The binder covered a mixed surface on a bacterial SiaC family regulatory phosphoprotein domain-containing protein. Two helical stretches of the target presented hydrophobic side chains, a pair of serines, a lysine and an acidic rim, with aromatic loops alongside. All structures and binding effects described here were computed, and none was tested by experiment.

Target sequence: MAFYLEKQKTVSTPYILVDEDKKYMKMEGRSFHENVAEFFREINDWLDGYLAPDFGSFTFDCELNYFNSSTAKLLLNMLMKMDKYASAEKKVTVNWITTESNEIIIECGEDFREEVNNLNFNLVINSEIPQH

Starting binder sequence: NNSRIFFLLLRMFLRFFKRVLGMDEDEVIEILKKFADEDDEDYDDIFRKAEKGDDESYEKLLNLLDKLFEKFLKKRGFDDDDDDDDDQ

The predicted pose of the binder on its target:
């Protein structure tokens, strides 16, 4: 049975969607809970199993407004794990999604992009808020 | 290696505190020292060990940074913005 996980966002934890049938993961919102490692444990356990065989492809959309240092470490570890398995036959795409005004998140994305080599890391910078 | 990743994360969050809070590195470090003292720990010892790649000290420094991060968010009222609609 294909893995499926969906968690609604809270003030301190992000929205999470993992849909193995669609080869897709999304994070959106904020992540600064003091026990973020426990929050991400199920995702990391799934990811370890998913990346080991010939998974074909995987897309991770990450749209975080801000996050604490523990989350940053977890994200970097996840990215490096994805990068380890990425190849021409196992295509991994990471979309780091933010807005023009969020210079801190843009720079975080640039920093993370320099730490990966094999996966396709896209900085997706949207125009400011929708008009009205 | 843990030492390089540690410095990457430290640099990211010193930048955050400076641009969002207007806190210089010295101000941040002074607060982290106070947090370490509250836990009966020596900040300089923690930092020195983390520089050398000690995993336990590295985690302690991240926890100090997160404590400052959370304290800032509480002062800015993120926890008091009671409309969860804030998350869309």
């Amino acid at each position: 049975m294909a893995f499926y996980l969906e968690k609604q966002k809270t003030v301190s934890t992000p929205y999470i969607l993992v849909d193995e049938d669609k080869k897709y993961m999304k994070m959106e919102g904020r992540s600064f809970h003091e026990n973020v490692a426990e929050f991400f444990r199920e995702i990391n356990d799934w990811l370890d199993g998913y990346l080991a065989p010939d998974f074909g492809s995987f897309t991770f959309d990450c749209e975080l407004n801000y996050f604490n240092s523990s989350t940053a470490k977890l994200l970097l570890n996840m990215l490096m794990k994805m990068d380890k398995y990425a190849s021409a036959e196992k295509k991994v795409t990471v979309n780091w999604i933010t807005t023009e005004s969020n210079e801190i998140i843009i720079e975080c994305g640039e920093d993370f992009r320099e730490e990966v080599n094999n996966l396709n890391f896209n900085l997706v910078i949207n125009s400011e808020i929708p008009q009205h | 290696n843990n030492s390089r990743i540690f410095f990457l994360l430290l640099r990211m969050f010193l930048r955050f505190f400076k641009r969002v809070l207007g806190m210089d590195e010295d101000e941040v470090i002074e607060i982290l020292k106070k947090f370490a003292d509250e836990d009966d720990e020596d900040y300089d010892d923690i930092f020195r060990k983390a520089e050398k790649g000690d995993d336990e000290s590295y985690e302690k420094l991240l926890n100090l940074l997160d404590k400052l991060f959370e304290k800032f968010l509480k002062k800015r009222g993120f926890d008091d913005d009671d409309d969860d609609d804030d998350d869309q």

The 88-residue binder used helix 1 to span the target from A72 and L76 to the acidic E107, D111 and E115. Helix 4 lay over target S69, S70 and K73 and reached the aromatics F32, Y66 and F67. Each variant was made from the running best, initially this starting design, and compared with it.

## Variant 1: L8I/L62R

L8I/L62R was predicted to be severely damaging. In helix 1, L8 had rested against target D111 and E115, whereas isoleucine reached only E115. In helix 4, R62 gained a hydrogen bond to target S70 but put a positive charge beside target K73, where leucine had offered a nonpolar surface. Repulsion may have contributed, although the two replacements were not separated.

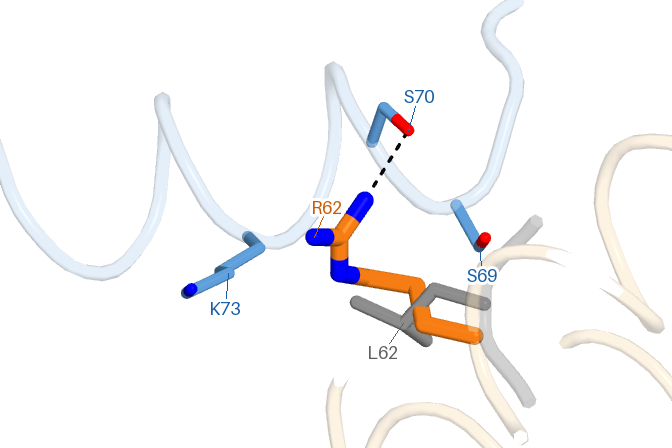
L62R beside target S69, S70 and K73, with the old side chain gray, the new one orange and target residues blue. These views use one predicted model apiece and draw its polar contacts as dashes; the discussion ignores those that don't recur across predictions.

## Variant 2: R15L/L65I/F69W

With R15L/L65I/F69W, predicted affinity fell sharply. The variant could not be placed reliably, so its contacts were unknown. Leucine could not have kept the salt bridges from R15 to target E107 and D111. The other replacements reshaped helix 4 where L65 had met target S69 and F69 had met target F32, F67 and N68.

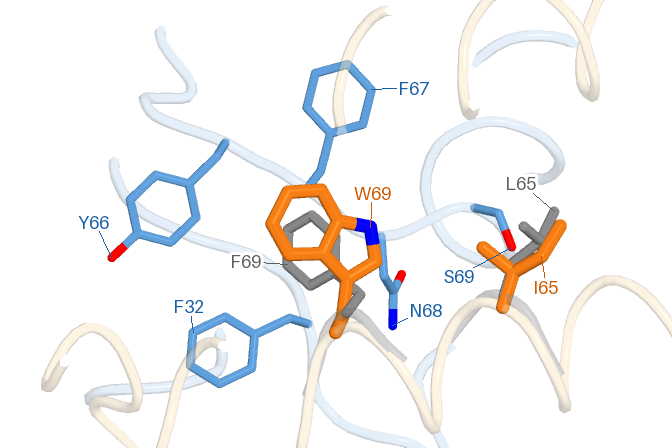
F69W and L65I laid onto the earlier design's pose, near target F32, Y66, F67, N68 and S69.

## Variant 3: F13P/F16Y/E70D

F13P/F16Y/E70D was inferior by the score. The F13 ring in helix 1 had covered target F67, N68, S69 and A72, while proline, which also tends to disrupt helices, only grazed S69. Binder L62 and D66 each lost a hydrogen bond to that serine. These losses presumably outweighed the packing of Y16 against target Y66 and I104 and the removal of an acid near target E34.

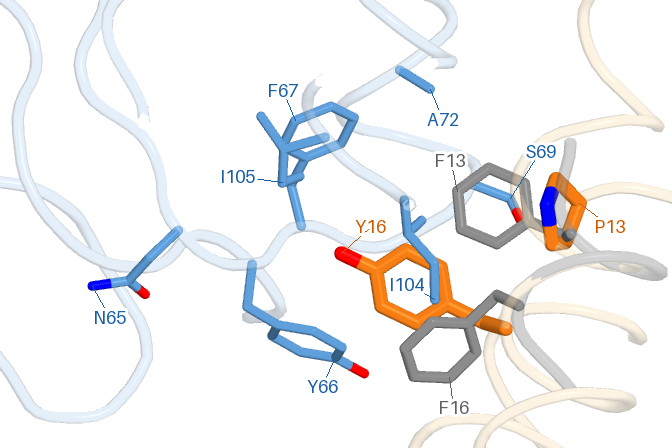
F13P and F16Y among target residues including Y66, F67, S69, A72 and I104.

## Variant 4: L8K/L65R/D79N

L8K/L65R/D79N was predicted to be very harmful. No trustworthy binding arrangement emerged. Two helical leucines, one facing target D111 and E115 and the other target S69, had become charged, while loop residue D79 had made no lasting contact. Lysine might seem suited to those acids, but lost hydrophobic packing may have mattered more.

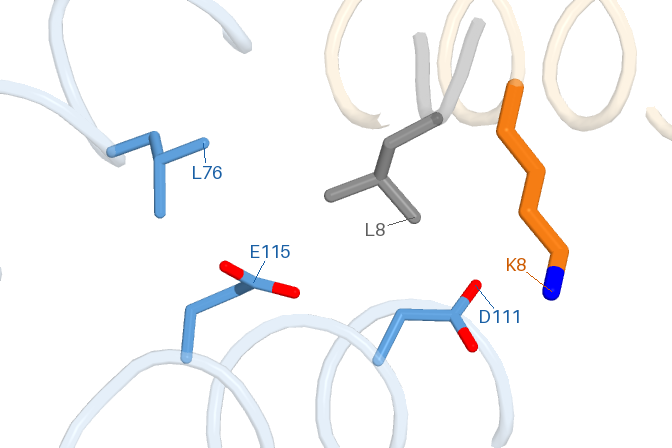
L8K laid onto the earlier design's pose, near target L76, D111 and E115.

## Variant 5: F7A/L9I/Q88N

F7A/L9I/Q88N was predicted to be advantageous and became the running best. In helix 1, I9 kept the leucine's contacts with target A72 and K73 and added S69, suggesting that its branched shape fitted well. Binder M12 also reached target F67, and binder E70 no longer sat close to the like charge of target E34. Positions 7 and 88 stayed off the interface, but effects from them could not be excluded.

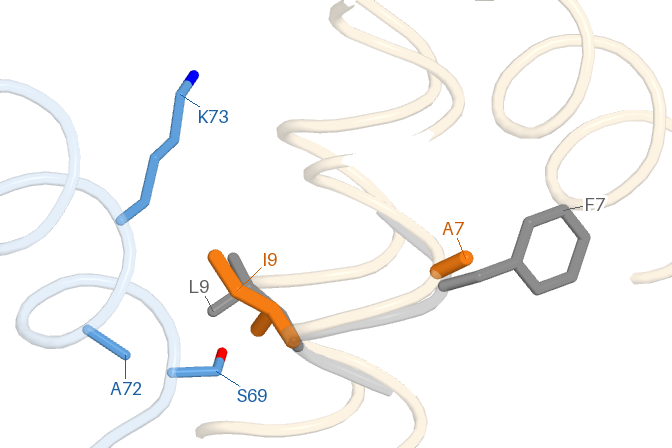
L9I and F7A, with target S69, A72 and K73.

## Variant 6: M12Q/D83Y

Predicted affinity fell with M12Q/D83Y. In helix 1, methionine had lain against the hydrophobic target residues F67, C108 and F112. Glutamine kept the last two and hydrogen-bonded to target D111, but lost F67. With loop position 83 making no lasting contact, the likelier cause was a polar amide in a nonpolar hollow.

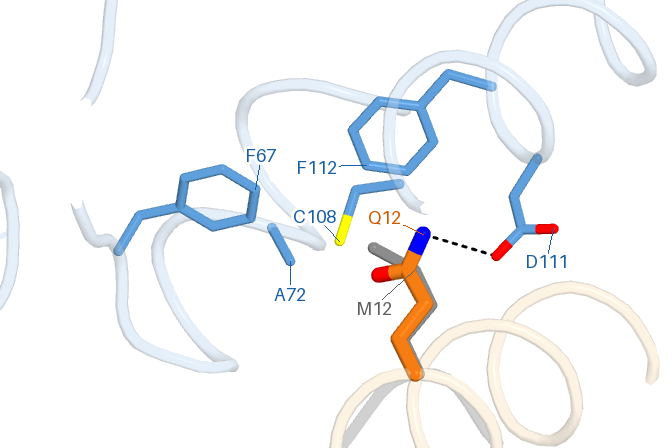
M12Q among target F67, A72, C108, D111 and F112.

## Variant 7: I5D/D55E

I5D/D55E was superior by the score and was carried forward as the running best. Near the start of helix 1, aspartate kept the isoleucine's contact with target L76 but lost M80. In helix 4, the longer E55 just reached target K73. Binder L8 gained target L76, L62 gained target S69, and M12 exchanged target F67 for D111. The contacts gave no clear explanation, though an acid near a helix's amino terminus can stabilize it.

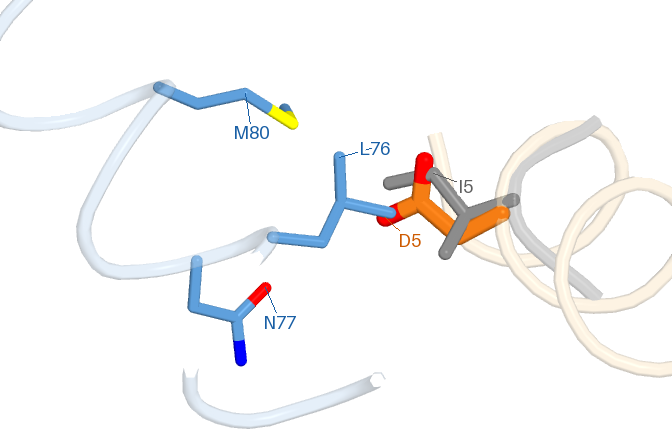
I5D near target L76, N77 and M80.

## Variant 8: E41K/D80Y

E41K/D80Y was predicted to be harmless, leaving the running best in place. Neither loop position held on to the target before or after, which probably explained the indifference. A new contact between binder F78 and target R30 brought no evident benefit.

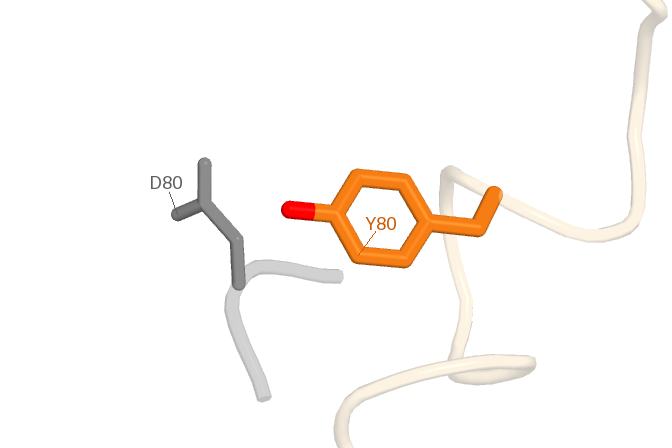
D80Y with the old binder laid onto the new pose and no target residue close enough to draw.

## Variant 9: F16I/D87L

F16I/D87L was predicted to be damaging. In helix 1, F16 had only brushed target I104, and isoleucine sat more fully against it. Binder R19 also gained a salt bridge to target E103, while tail position 87 remained unengaged. These contacts did not explain the decline.

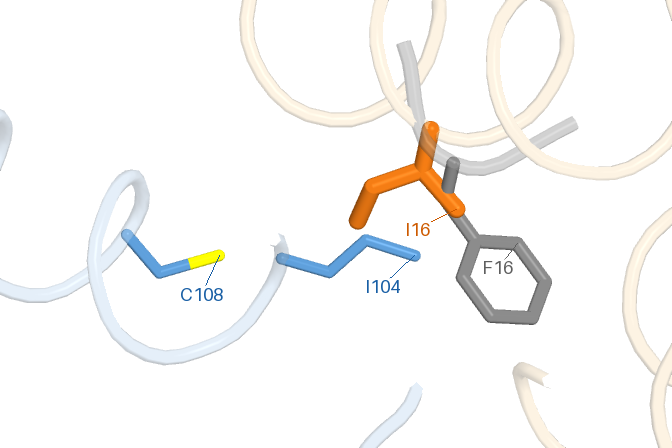
F16I beside target I104 and C108.

## Variant 10: N2L/E59N/D87L

For N2L/E59N/D87L, predicted affinity was about unchanged, and the running best stood. In helix 4, the salt bridge from E59 to target K73 became a hydrogen bond from asparagine, suggesting that the charge was dispensable. L2 stayed clear of the target, and L87 only skimmed target T10 and H33.

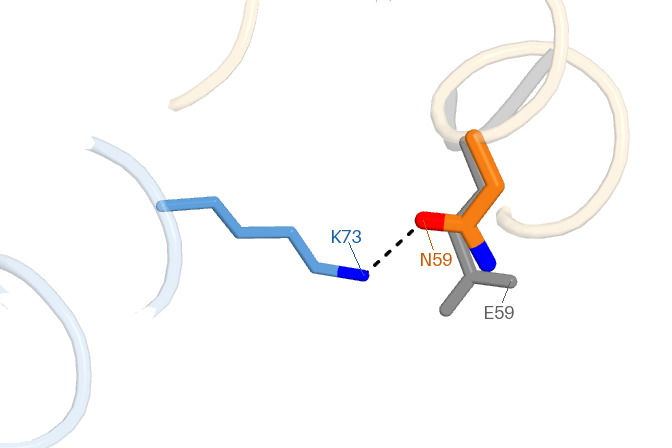
E59N beside target K73.

## Variant 11: F16I/D80Y/D84E

F16I/D80Y/D84E proved inferior by the score. I16 again leaned on target I104, the two loop positions formed no stable contacts, and binder L73 lost target F32. Two inferior variants now shared F16I, and D80Y and D87L had each appeared in a tolerated one. Suspicion therefore fell on removing the ring at position 16, which may have supported the binder's own fold.

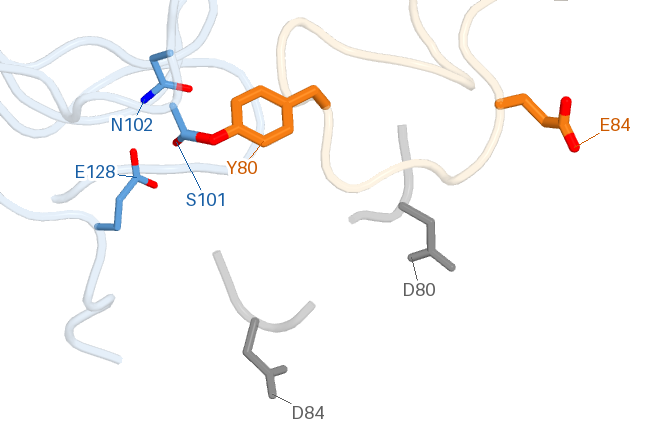
D80Y and D84E with the old binder laid onto the new pose, near target S101, N102 and E128.

## Variant 12: V20A/E59R/L62V

V20A/E59R/L62V was predicted to be tolerated, without displacing the running best. R59 abandoned the salt bridge to target K73, and A20 lost a faint contact with target I104. V62 lay against target S69 and S70, giving up K73 and the backbone hydrogen bond to S69. Gains elsewhere, including a salt bridge from binder R19 to target E103, may have compensated. A smaller nonpolar residue seemed acceptable at position 62.

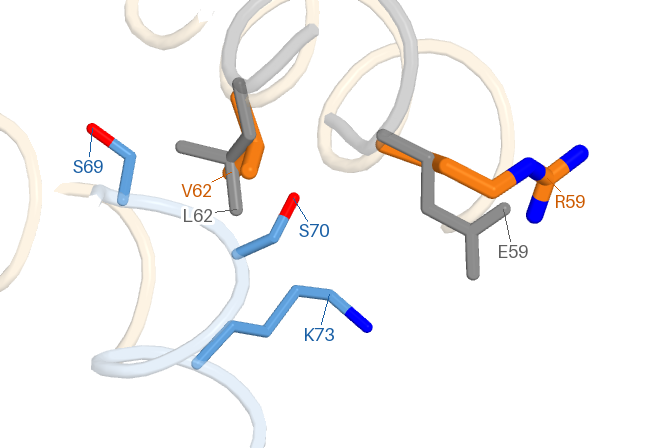
L62V and E59R near target S69, S70 and K73.

## Variant 13: F13L/E70Y

F13L/E70Y was predicted to be harmful. L13 retained target N68 and S69 but no longer reached F67 or A72, and binder L62 and D66 lost packing against target S69. In helix 4, Y70 traded a marginal contact with target E34 for packing against F32. As with proline, the missing ring at position 13 was the more plausible cause.

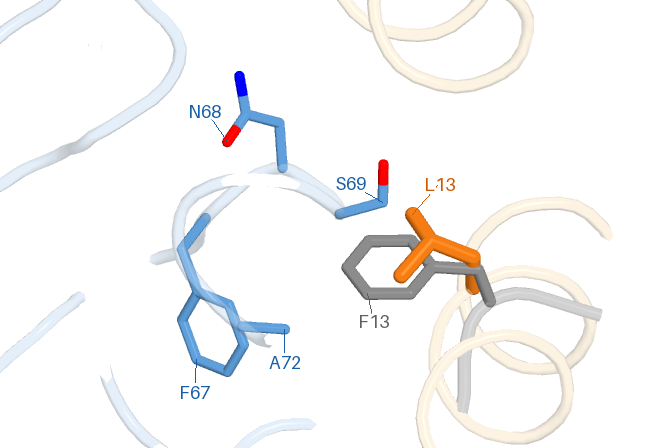
F13L beside target F67, N68, S69 and A72.

## Variant 14: D80Y/D87L

D80Y/D87L came out level by the score and was not retained. This time Y80 in the tail met target V11 and hydrogen-bonded to target Y66, contacts the aspartate had lacked, while L87 remained free. Since Y80 had not done so in earlier variants, these contacts were probably weakly defined. The neutral result also strengthened the case against F16I.

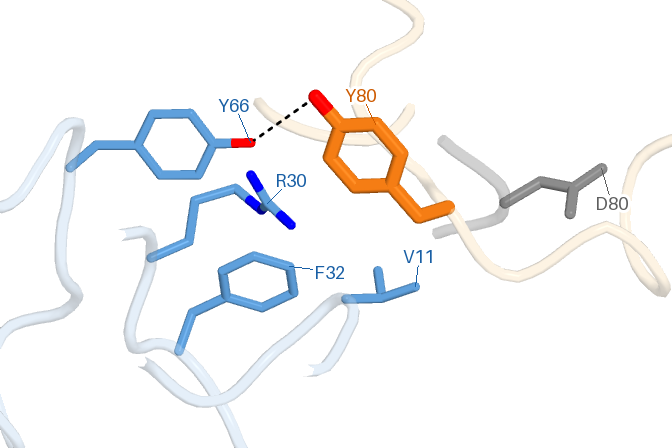
D80Y near target V11, R30, F32 and Y66.

## Variant 15: I9Y/R15N/F16I

Predicted affinity dropped steeply with I9Y/R15N/F16I. The model found no dependable placement for this altered helix 1. Tyrosine may have been too bulky where I9 had fitted against target S69, A72 and K73, and asparagine lacked the charge that had paired R15 with target E107 and D111. With F16I also present, the blame could not be divided.

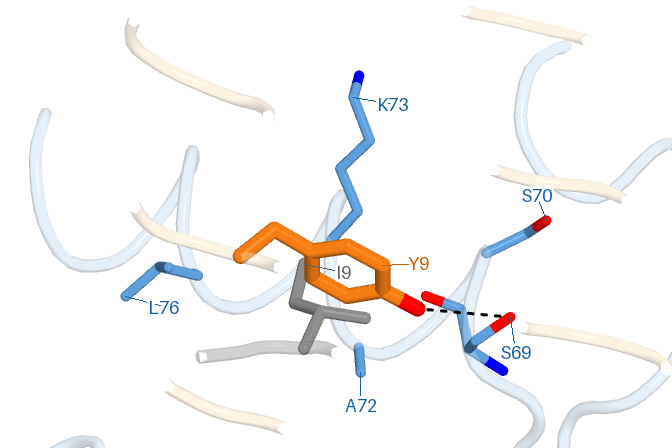
I9Y with target S69, S70, A72, K73 and L76.

## Variant 16: F13E/L65A/F78I

F13E/L65A/F78I was far inferior by the score. E13 hydrogen-bonded to target S69 but surrendered the ring's contacts with F67, N68 and A72. A65 scarcely reached that serine, and binder L62 and D66 each lost a hydrogen bond to it. Loop position 78 remained marginal. The close fit around target S69 appeared to have loosened from several sides.

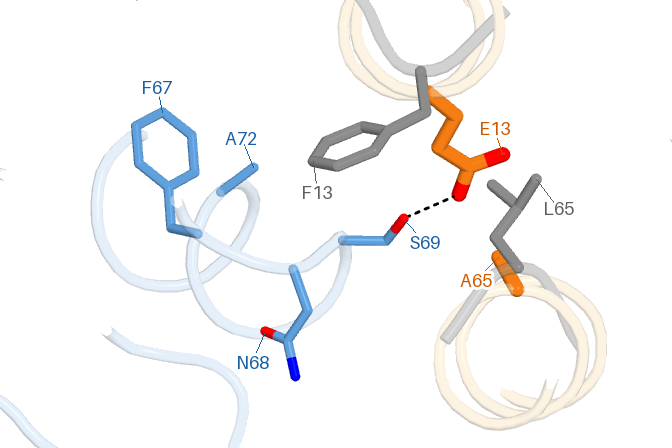
F13E and L65A near target F67, N68, S69 and A72.

## Variant 17: F69L/F78Y

F69L/F78Y was predicted to be tolerated, and the running best remained. In helix 4, F69 had touched target F32, Y66, F67 and N68, whereas leucine kept only N68. Y78 lost a light contact with target Y66, while binder F16 gained one with that tyrosine and perhaps compensated. A residue with many contacts was thus not necessarily essential.

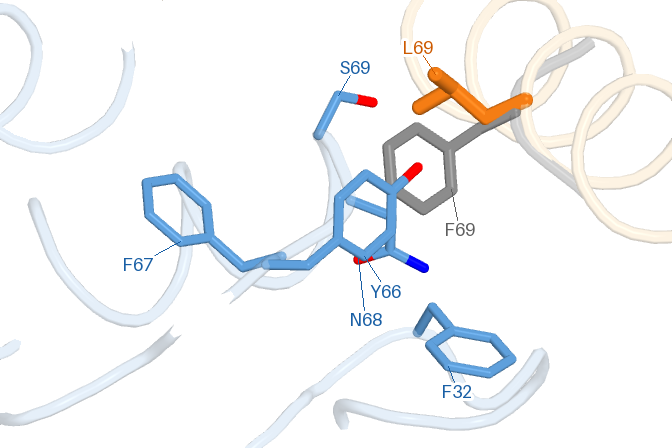
F69L near target F32, Y66, F67, N68 and S69.

## Variant 18: L62Q/F78L

With L62Q/F78L, predicted affinity fell. Q62 kept the backbone hydrogen bond to target S69 and the contact with K73, but lost packing against S69. Binder I9 and E59 both disengaged from target K73, while L78 settled against target Y66. Taken with the arginine and valine variants, this suggested a nonpolar preference at position 62, though none of those replacements was tested alone.

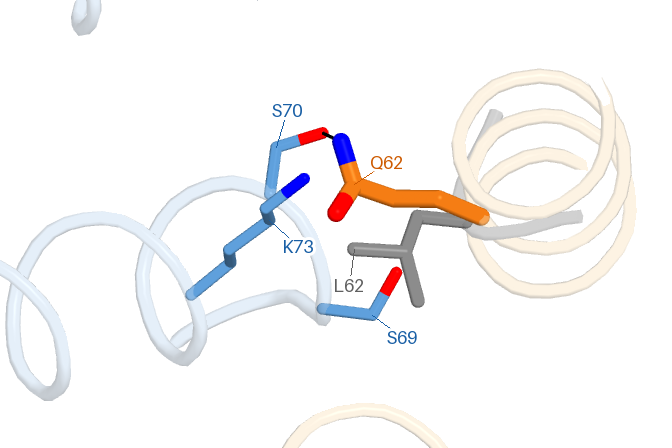
L62Q beside target S69, S70 and K73.

## The resulting design and the target's preferences

The best design was variant 7, carrying I5D/F7A/L9I/D55E/Q88N. It was far superior to the start by the score, and its interface was predicted with confidence.

Final binder sequence: NNSRDFALILRMFLRFFKRVLGMDEDEVIEILKKFADEDDEDYDDIFRKAEKGDEESYEKLLNLLDKLFEKFLKKRGFDDDDDDDDDN

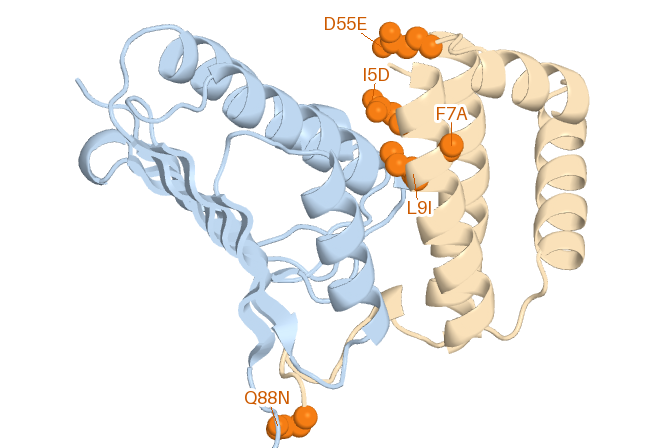
The whole final complex, with the target pale blue, the binder pale orange and side chains that differ from the start as orange spheres.

The predictions favored a hydrophobic center on binder helix 1: isoleucine at 9 against target A72 and K73, methionine at 12 against C108 and F112, and phenylalanine at 13 over F67 through S69 and A72. They also favored keeping L8 and F16. The target's acidic rim paired with binder R4, R11, R15 and R19. Of these, only R15 was replaced, and both variants lacking it fared very badly, albeit with other changes present.

On helix 4, the models favored nonpolar side chains at 62 and 65 around target S69. Binder D66, never replaced, supplied hydrogen bonds to target S69 and S70. Positions 59 and 69 and much of the tail appeared more permissive, and extra tail contacts brought no predicted gain. Since replacements always came in groups, the warnings remained inferences: avoid losing the rings at 13 and 16, removing the charge at 15, adding bulk at 9, or placing polar or charged groups at 8, 12, 62 and 65.